# Designing a nanobody against ClpS

The target is the bacterial ATP-dependent Clp protease adapter protein ClpS.

Target sequence: MPDLPDRADDAEVLSETASKLEKPKLYKVLLHNDDFTTMDFVVFILSHVFSRPEAESIAIMLQVHNEGVGVAGIYPYEIATMKADKATNLAKAREFPLLCTIEEE

Starting nanobody (VHH), numbered sequentially along the chain: EVQLQESGGGLVQAGGSLRLSCAASGRTFSITLMGWFRQAPGKEREFVAEIYTGSDVTYYADSVKGRFTISRDNAKNTVYLQMNSLKPEDTAVYYCAANVNFGKGPDYWGQGTQVTVSS

Modelled complex:
Amino acid sequence: MPDLPDRADDAEVLSETASKLEKPKLYKVLLHNDDFTTMDFVVFILSHVFSRPEAESIAIMLQVHNEGVGVAGIYPYEIATMKADKATNLAKAREFPLLCTIEEE
Amino acid sequence: EVQLQESGGGLVQAGGSLRLSCAASGRTFSITLMGWFRQAPGKEREFVAEIYTGSDVTYYADSVKGRFTISRDNAKNTVYLQMNSLKPEDTAVYYCAANVNFGKGPDYWGQGTQVTVSS
Repeated sequence: MPDLPDRADDAEVLSETASKLEKPKLYKVLLHNDDFTTMDFVVFILSHVFSRPEAESIAIMLQVHNEGVGVAGIYPYEIATMKADKATNLAKAREFPLLCTIEEE
Repeated sequence: EVQLQESGGGLVQAGGSLRLSCAASGRTFSITLMGWFRQAPGKEREFVAEIYTGSDVTYYADSVKGRFTISRDNAKNTVYLQMNSLKPEDTAVYYCAANVNFGKGPDYWGQGTQVTVSS
């Protein structure tokens, strides 16, 4: 029985004042190191799912390799979730255990 | 199988420079990352520098940033470590290393070359 967040709040009370100043919350998509995913696959994911230029894709891959975790991108919640899911599904199709997580910035 | 052969080690005075080379041979097409580690007497082997084999993207240990530069000659399957402003604490056996997989430890190691920095 899931309790999903919804718009049970009638945000109309705040709509006029808050809407002019409101920014979307942003979320980091994190990639985590593992012993089985190949370096070239991680570079591919960063370039094609997260739209990073090649040099940045390699730099982020090396950060994850050396430090254990790295930021693939920062997006509004819905986009971050979509991209993390896409990366996860591509990794699963290749039987790679690449872990993608999301955390608020 | 991949073989890595280091060269260029030796004795140098503090403040001096030295350039190490590492030639890769064998089935080198699968190597995606090459780099250098070092081990001083009584200490654990530590990371120094690395370069992604298809580009100039590099990564350095904090202790060598600004003094050491890693580079690659794609035509020769060779990486270089230019070591400037050498200090006695840089004295170590320097090992070339290569990776295929994303995981931490290198997949291949060279035999090592001695660098000794005298005060």

All structures and outcomes here come from computational predictions, and none has been measured.

## 1. G103S

Predicted affinity for G103S is about level with the reference, which is the starting nanobody. The change adds a small polar side chain to CDR3. Neither version settles into a reliable pose on ClpS, so there are no contacts to compare, and Gly103 stays.

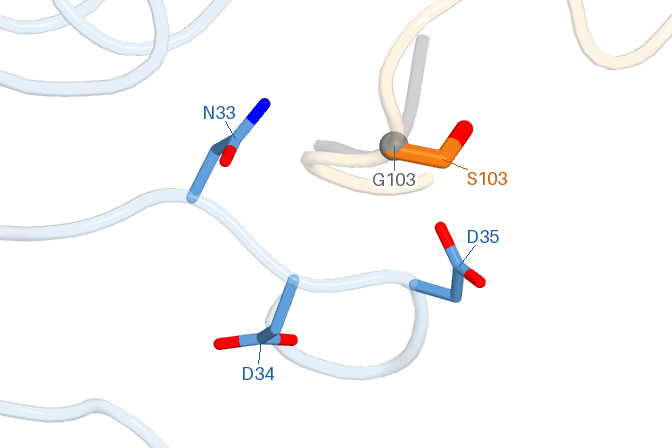
G103S near target Asn33, Asp34 and Asp35, with the old side chain in gray, the new one in orange and target residues in blue. In every panel, a dashed line is a polar contact in that particular model; the text counts only contacts that most of the models share.

## 2. V57E+K104I

Set against the reference, V57E+K104I is predicted to bind worse. It adds an acid to CDR2 and removes a positive charge from CDR3. The placement on the target remains uncertain, so contacts cannot explain the decline, and neither change is kept.

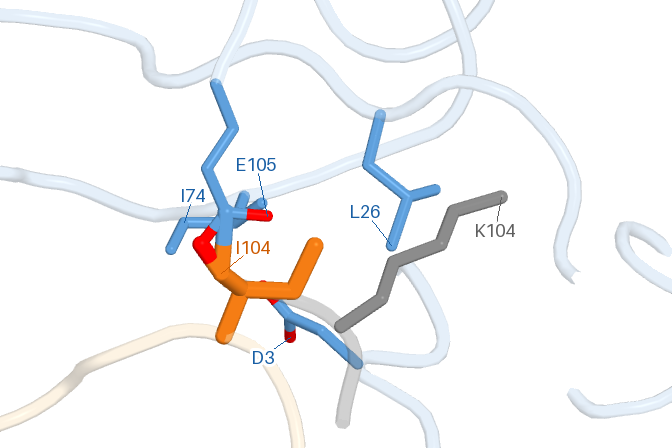
K104I with target Asp3, Leu26, Ile74 and Glu105, the old binder laid onto the new pose.

## 3. L33M+N99R

The L33M+N99R mutant is a drop, with weaker predicted binding. CDR1 gets a more flexible hydrophobic side chain and CDR3 a long, positive one. Again there is no trustworthy pose to show which change does the harm.

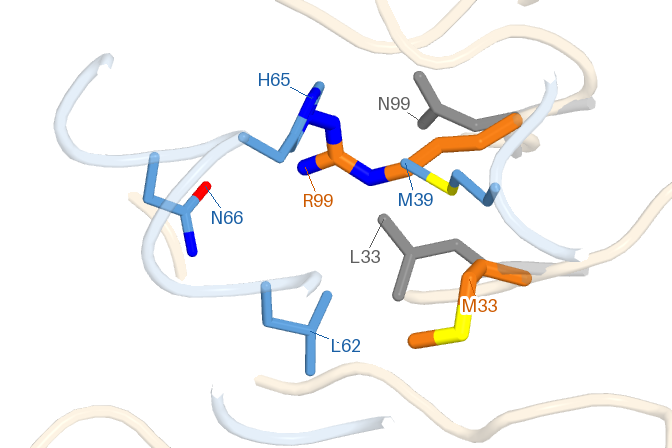
L33M and N99R with target Met39, Leu62, His65 and Asn66.

## 4. Y52Q+N101D+G103W+K104M

With Y52Q+N101D+G103W+K104M, predicted affinity declines from the reference. CDR2 loses an aromatic ring, while CDR3 becomes bulkier and more negative. With four changes and no dependable pose before or after, the cause stays open. The starting sequence remains the reference.

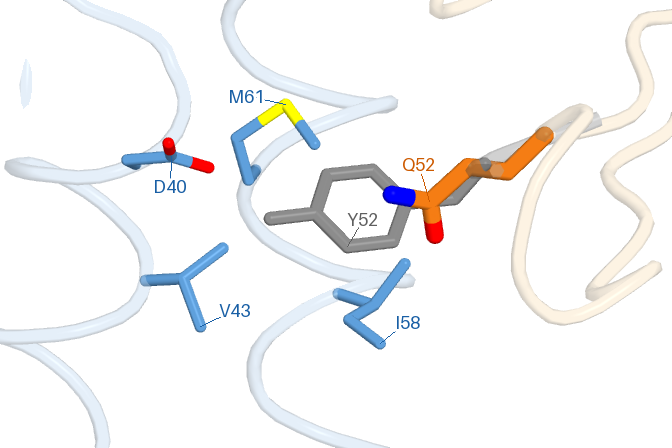
Y52Q with target Asp40, Val43, Ile58 and Met61.

## 5. Y59V

Compared with the reference, Y59V is predicted to bind far better, and it becomes the new reference. This single CDR2 change gives the nanobody a well-defined pose, yet Val59 itself only grazes target Leu62.

Other binder residues make the real contacts. Tyr52 hydrogen-bonds to target Asp40, Thr32 and Leu33 lie against target Met39, and Phe102 sits among target Met39, Val42, Met61 and Val64. Valine's own contact hardly explains so large a gain, so my inference is that the bulkier tyrosine obstructs this arrangement.

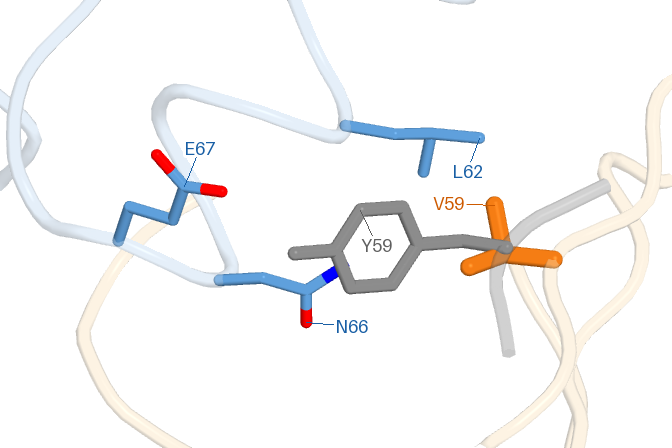
Y59V with target Leu62, Asn66 and Glu67.

## 6. Y52E+N101Q

Y52E+N101Q is one to drop, as its predicted binding is far worse. In the reference, binder Tyr52 bonds to target Asp40 and rests on Val43, Ile58 and Met61. Binder Asn101 bonds to the backbone of target Asp35 and lies along the Asp35 to Thr37 loop.

The mutant has no reliable pose. Glutamate would be a poor partner for an aspartate and a hydrophobic patch, and glutamine may be too long for the loop, but the two effects cannot be separated.

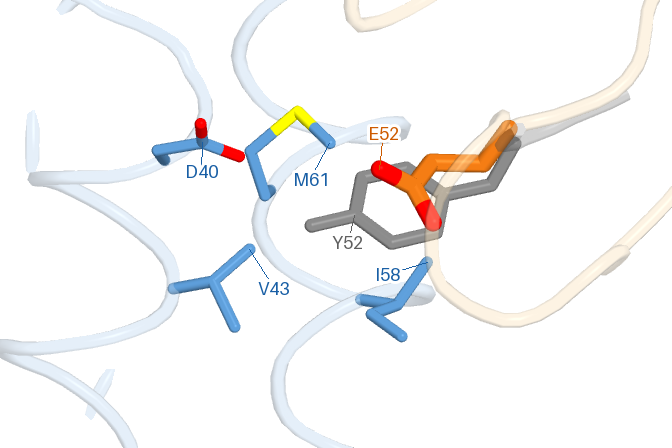
Y52E with target Asp40, Val43, Ile58 and Met61.

## 7. T32H+L33I

Predicted affinity for T32H+L33I falls far below the reference. Locally, both CDR1 changes add contacts. Binder His32 keeps threonine's contact with target Met39, reaches Met61 and hydrogen-bonds to Asp40. Binder Ile33 adds target His65 to leucine's Met39 and Leu62.

However, the pose shifts. Binder Glu50 loses its hydrogen bond to target Asn66, and binder Tyr52 loses both its bond to target Asp40 and its contact with Val43. Those losses plausibly outweigh the local gains, and the pair is not adopted here.

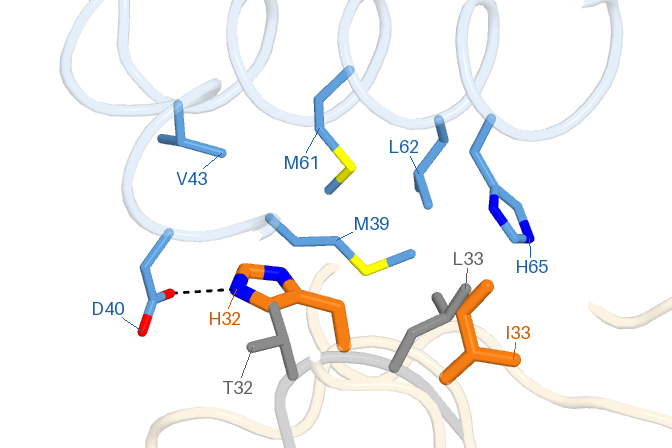
T32H and L33I with target Met39, Asp40, Val43, Met61, Leu62 and His65.

## 8. N101D

Against the reference, N101D is computed to bind far worse and is rejected. The defined pose disappears with this change alone, although aspartate has nearly the same shape as asparagine.

It cannot donate a hydrogen bond to the backbone of target Asp35 as the amide can, and it brings negative charge toward target Asp34 and Asp35. Both are reasonable explanations.

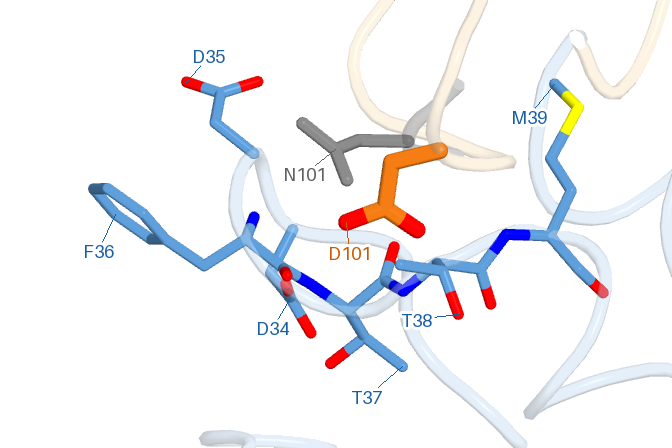
N101D laid onto the earlier design's pose, with the target stretch from Asp34 to Met39.

## 9. L33D+N101M

L33D+N101M gets dropped, with far weaker predicted binding and no settled pose. Binder position 33 now offers a charge where leucine touches the hydrophobic target Met39 and Leu62. Methionine at binder position 101 lacks the amide that bonds to the target's Asp35 backbone.

Either could be responsible. Taken with the glutamine and aspartate mutants, this suggests that position 101 needs both asparagine's length and its polar group.

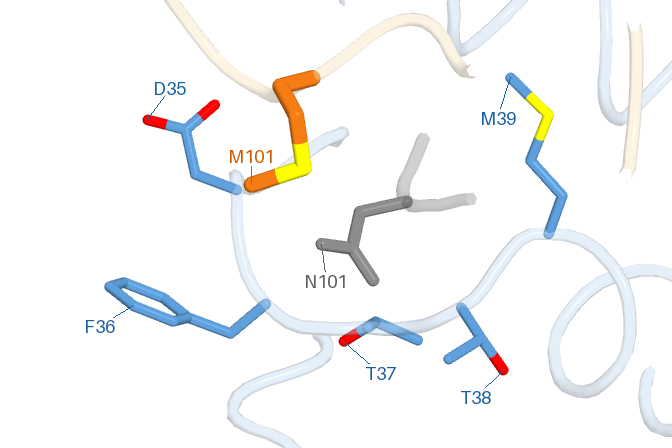
N101M laid onto the earlier design's pose, with the target stretch from Asp35 to Met39.

## 10. V100R+F102L

For V100R+F102L, predicted affinity improves on the reference, and both CDR3 changes are carried forward. Binder Arg100 makes the same backbone-to-backbone hydrogen bond with target Met39 as valine does.

Binder Leu102 retains phenylalanine's contacts with target Asn33, Thr37, Val42, Met61 and Val64, including the backbone bond with Thr37, but gives up Asp34, Met39 and Leu98. Its backbone gains a bond to target His65, and that of binder Gly103 gains one to target Asn33. Binder Asn101 stops packing on target Asp35. A smaller residue at 102 may let the loop's backbone sit better, though neither change is tested alone.

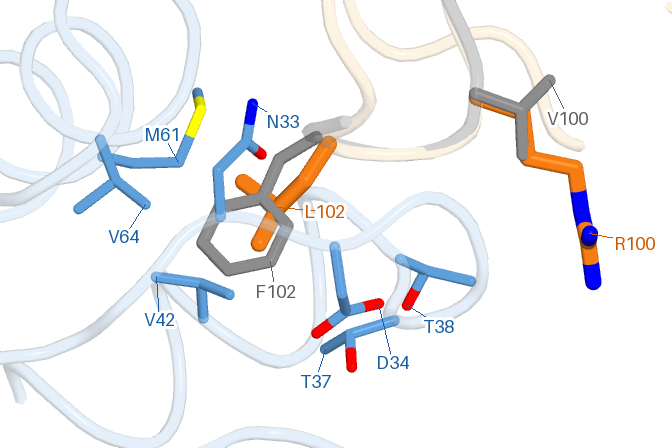
V100R and F102L with target Asn33, Asp34, Thr37, Thr38, Val42, Met61 and Val64.

## 11. T32H+L33I+R100V+L102M

Set beside the reference, T32H+L33I+R100V+L102M is predicted to bind better, and it takes over. Binder His32 again adds target Met61 and a bond to Asp40, Ile33 again adds target His65, and Val100 keeps the backbone bond with target Met39.

Binder Met102 preserves the backbone bonds to target Thr37 and His65 and trades packing on Asn33 for a backbone bond to it. It packs on target Thr37, Met39, Val42, Met61, Val64 and His65. Binder Ser30 now bonds to target Asp40, while binder Tyr52 leaves target Asp40, Val43 and Ile58 to pack on Leu62 and bond to Asn66.

This sequence differs from mutant 7 only in having methionine instead of phenylalanine at 102, so that swap rescues the CDR1 pair. Perhaps a flexible side chain accommodates an arrangement that a rigid ring cannot.

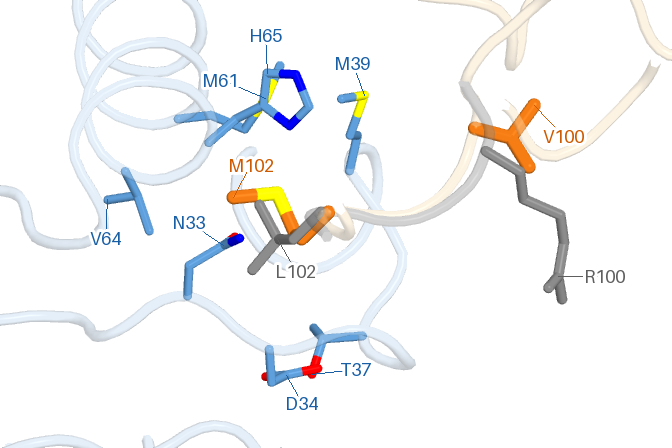
R100V and L102M with target Asn33, Asp34, Thr37, Met39, Met61, Val64 and His65.

## 12. F29Y+G103R

F29Y+G103R is a keeper, with better predicted binding, and becomes the reference. Position 29 in CDR1 makes no consistent target contact with either ring. At binder position 103, glycine's backbone bond with target Asp34 gives way to arginine packing on Asp35 and a backbone bond to His65. Binder Ile33 loses its contact with target His65.

A positive side chain should suit this acidic target loop, which makes Arg103 the likelier contributor, although an indirect effect of Tyr29 is possible.

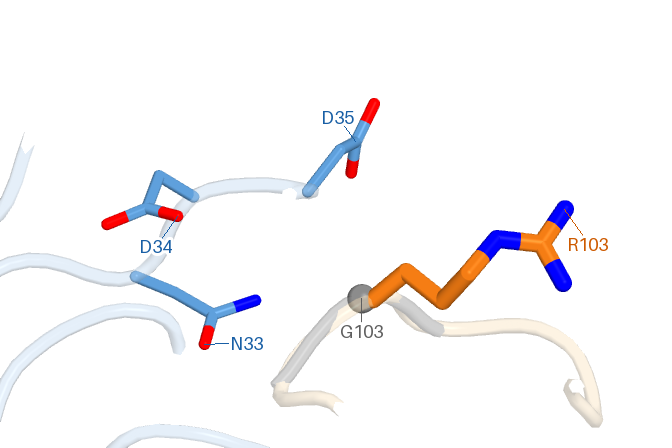
G103R with target Asn33, Asp34 and Asp35.

## 13. Y52R+V100G

Predicted affinity drops steeply with Y52R+V100G, so the reference stands. No reliable pose remains. Arginine replaces the binder tyrosine that packs on target Leu62 and bonds to Asn66. Glycine could in principle still make position 100's backbone bond with target Met39, but it may leave CDR3 too loose. Either change could account for the loss.

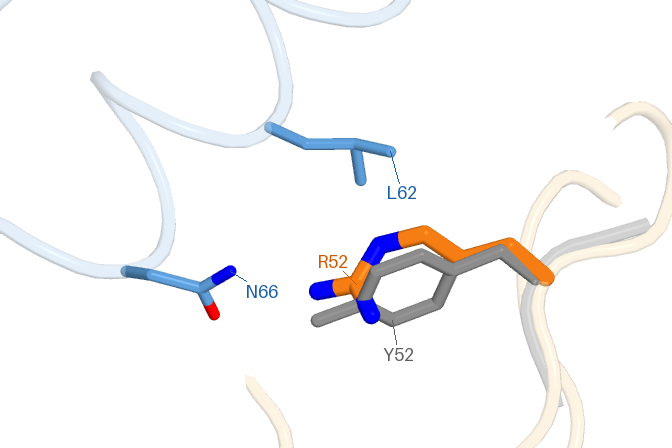
Y52R laid onto the earlier design's pose, with target Leu62 and Asn66.

## 14. N99D+R103K

Relative to the reference, N99D+R103K is expected to bind far worse and is discarded. Both changes look conservative, yet the pose becomes uncertain. Binder Asn99 packs on target Met39, where a charge would probably be unwelcome. Lysine keeps binder position 103 positive but lacks arginine's broad, flat end, which may matter against target Asp35. The result does not say which is more important.

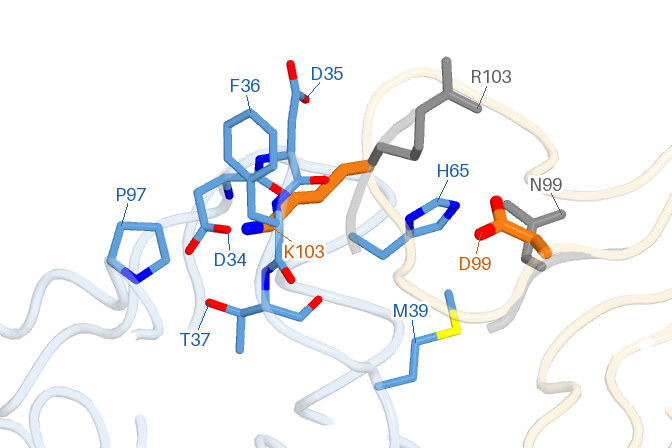
N99D and R103K laid onto the earlier design's pose, with target Asp34 to Thr37, Met39, His65 and Pro97.

## 15. Y52F+V100D

Y52F+V100D is dropped, with much weaker predicted binding and no clear pose. Phenylalanine keeps the binder's ring but removes the hydroxyl available to bond with target Asn66. Aspartate puts a negative charge at binder position 100, whose backbone pairs with target Met39, the neighbor of Asp40. With both changed together, this does not prove that the hydroxyl is essential.

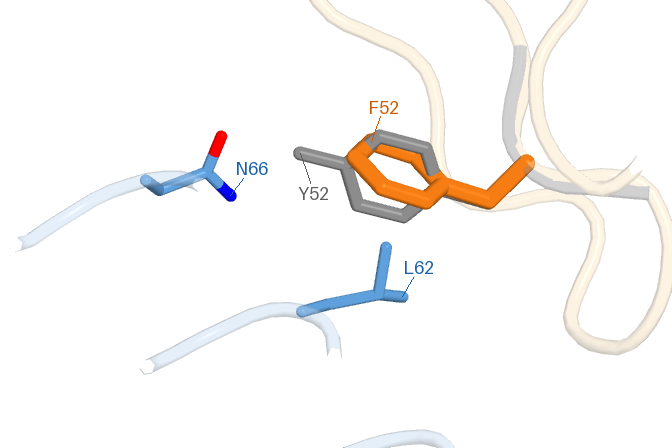
Y52F laid onto the earlier design's pose, with target Leu62 and Asn66.

## 16. S30K+V100F+N101I+M102T

For S30K+V100F+N101I+M102T, computed affinity is far below the reference, and nothing is kept. The pose is lost, along with binder Ser30's bond to target Asp40 and Val100's backbone bond with target Met39.

Binder Asn101 only brushes the target in this reference, whereas Met102 is extensively packed. Threonine is probably too short and polar to replace it among target Val42, Met61 and Val64, but the other three changes may contribute too.

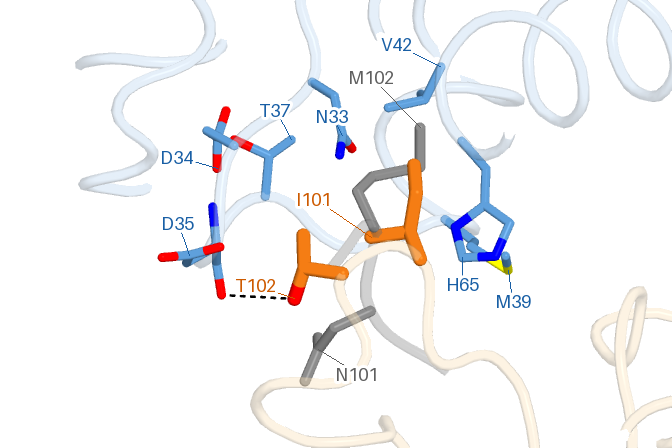
N101I and M102T with target Asn33, Asp34, Asp35, Thr37, Met39, Val42 and His65.

## 17. Y52V+N99D

Placed against the reference, Y52V+N99D is predicted to bind far worse and is also set aside. The mutant has no dependable pose. Valine at binder position 52 is shorter than tyrosine and has no polar group for target Asn66, while binder Asp99 again offers a charge to target Met39. Both mutants with Asp99 fare badly, but each carries a second change.

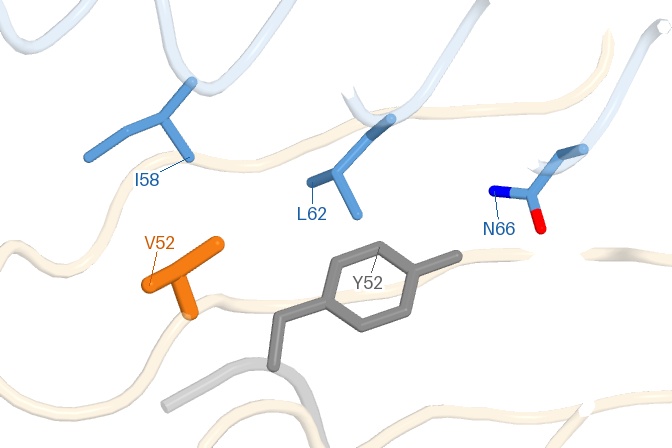
Y52V with target Ile58, Leu62 and Asn66.

## 18. Y52F+M102L+R103G+K104V

Y52F+M102L+R103G+K104V is a drop, with far poorer predicted binding and an uncertain pose. The binder gives up Tyr52's hydroxyl, Met102's reach and Arg103's contact with target Asp35. It also loses Lys104, whose side chain bonds to the backbone of target His65 and Asn66.

Leu102 and Gly103 coexist with a good pose in mutant 10, which points toward positions 52 and 104, although the surrounding sequence differs.

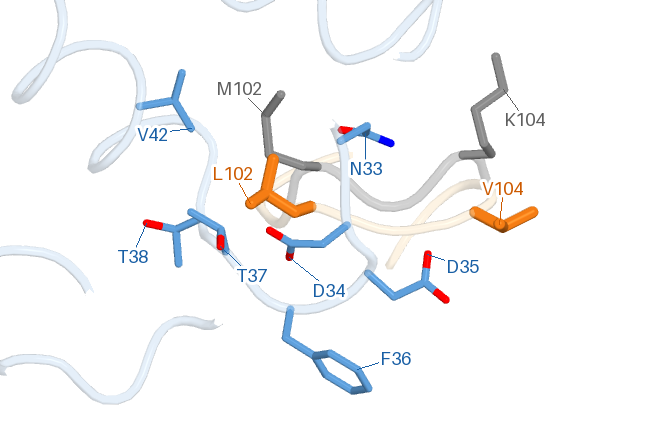
M102L and K104V laid onto the earlier design's pose, with target Asn33 to Thr38 and Val42.

## The best design and what ClpS favors

The best design is mutant 12, which carries F29Y+T32H+L33I+Y59V+F102M+G103R relative to the start. It has a confidently modelled interface and is predicted to bind far better than the starting nanobody.

Final sequence: EVQLQESGGGLVQAGGSLRLSCAASGRTYSIHIMGWFRQAPGKEREFVAEIYTGSDVTVYADSVKGRFTISRDNAKNTVYLQMNSLKPEDTAVYYCAANVNMRKGPDYWGQGTQVTVSS

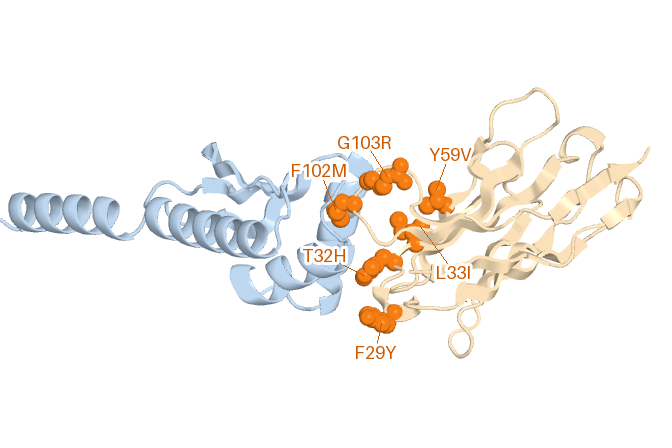
The final complex, with the target in pale blue, the binder in pale orange and side chains that differ from the start as orange spheres.

The predictions favor a binder that covers the hydrophobic helical surface formed by target Met39, Val42, Met61, Leu62 and Val64. Binder position 102 is central, and flexible methionine suits it in the final setting. His32, Ile33 and Asn99 surround target Met39, while valine at 59 does far better than the original tyrosine, apparently by leaving room.

Around that patch, the predictions favor hydrogen bonds. The binder's backbone at 100, 102 and 103 engages target Met39, Thr37, Asn33 and His65. Binder Ser30 and His32 bond to target Asp40, Tyr52 combines packing on target Leu62 with a bond to Asn66, and Lys104 reaches the target backbone at His65 and Asn66. Binder Arg103 supplies a positive side chain beside target Asp35.

The clearest thing to avoid is aspartate at binder position 101, beside the target's acidic loop. The predictions also disfavor every mutant that replaces binder Tyr52, Asn99, Asn101 or Lys104, or puts an acid at 33 or 100. Most of that evidence comes from combined changes, so treat these residues as sensible defaults whose individual importance is still uncertain.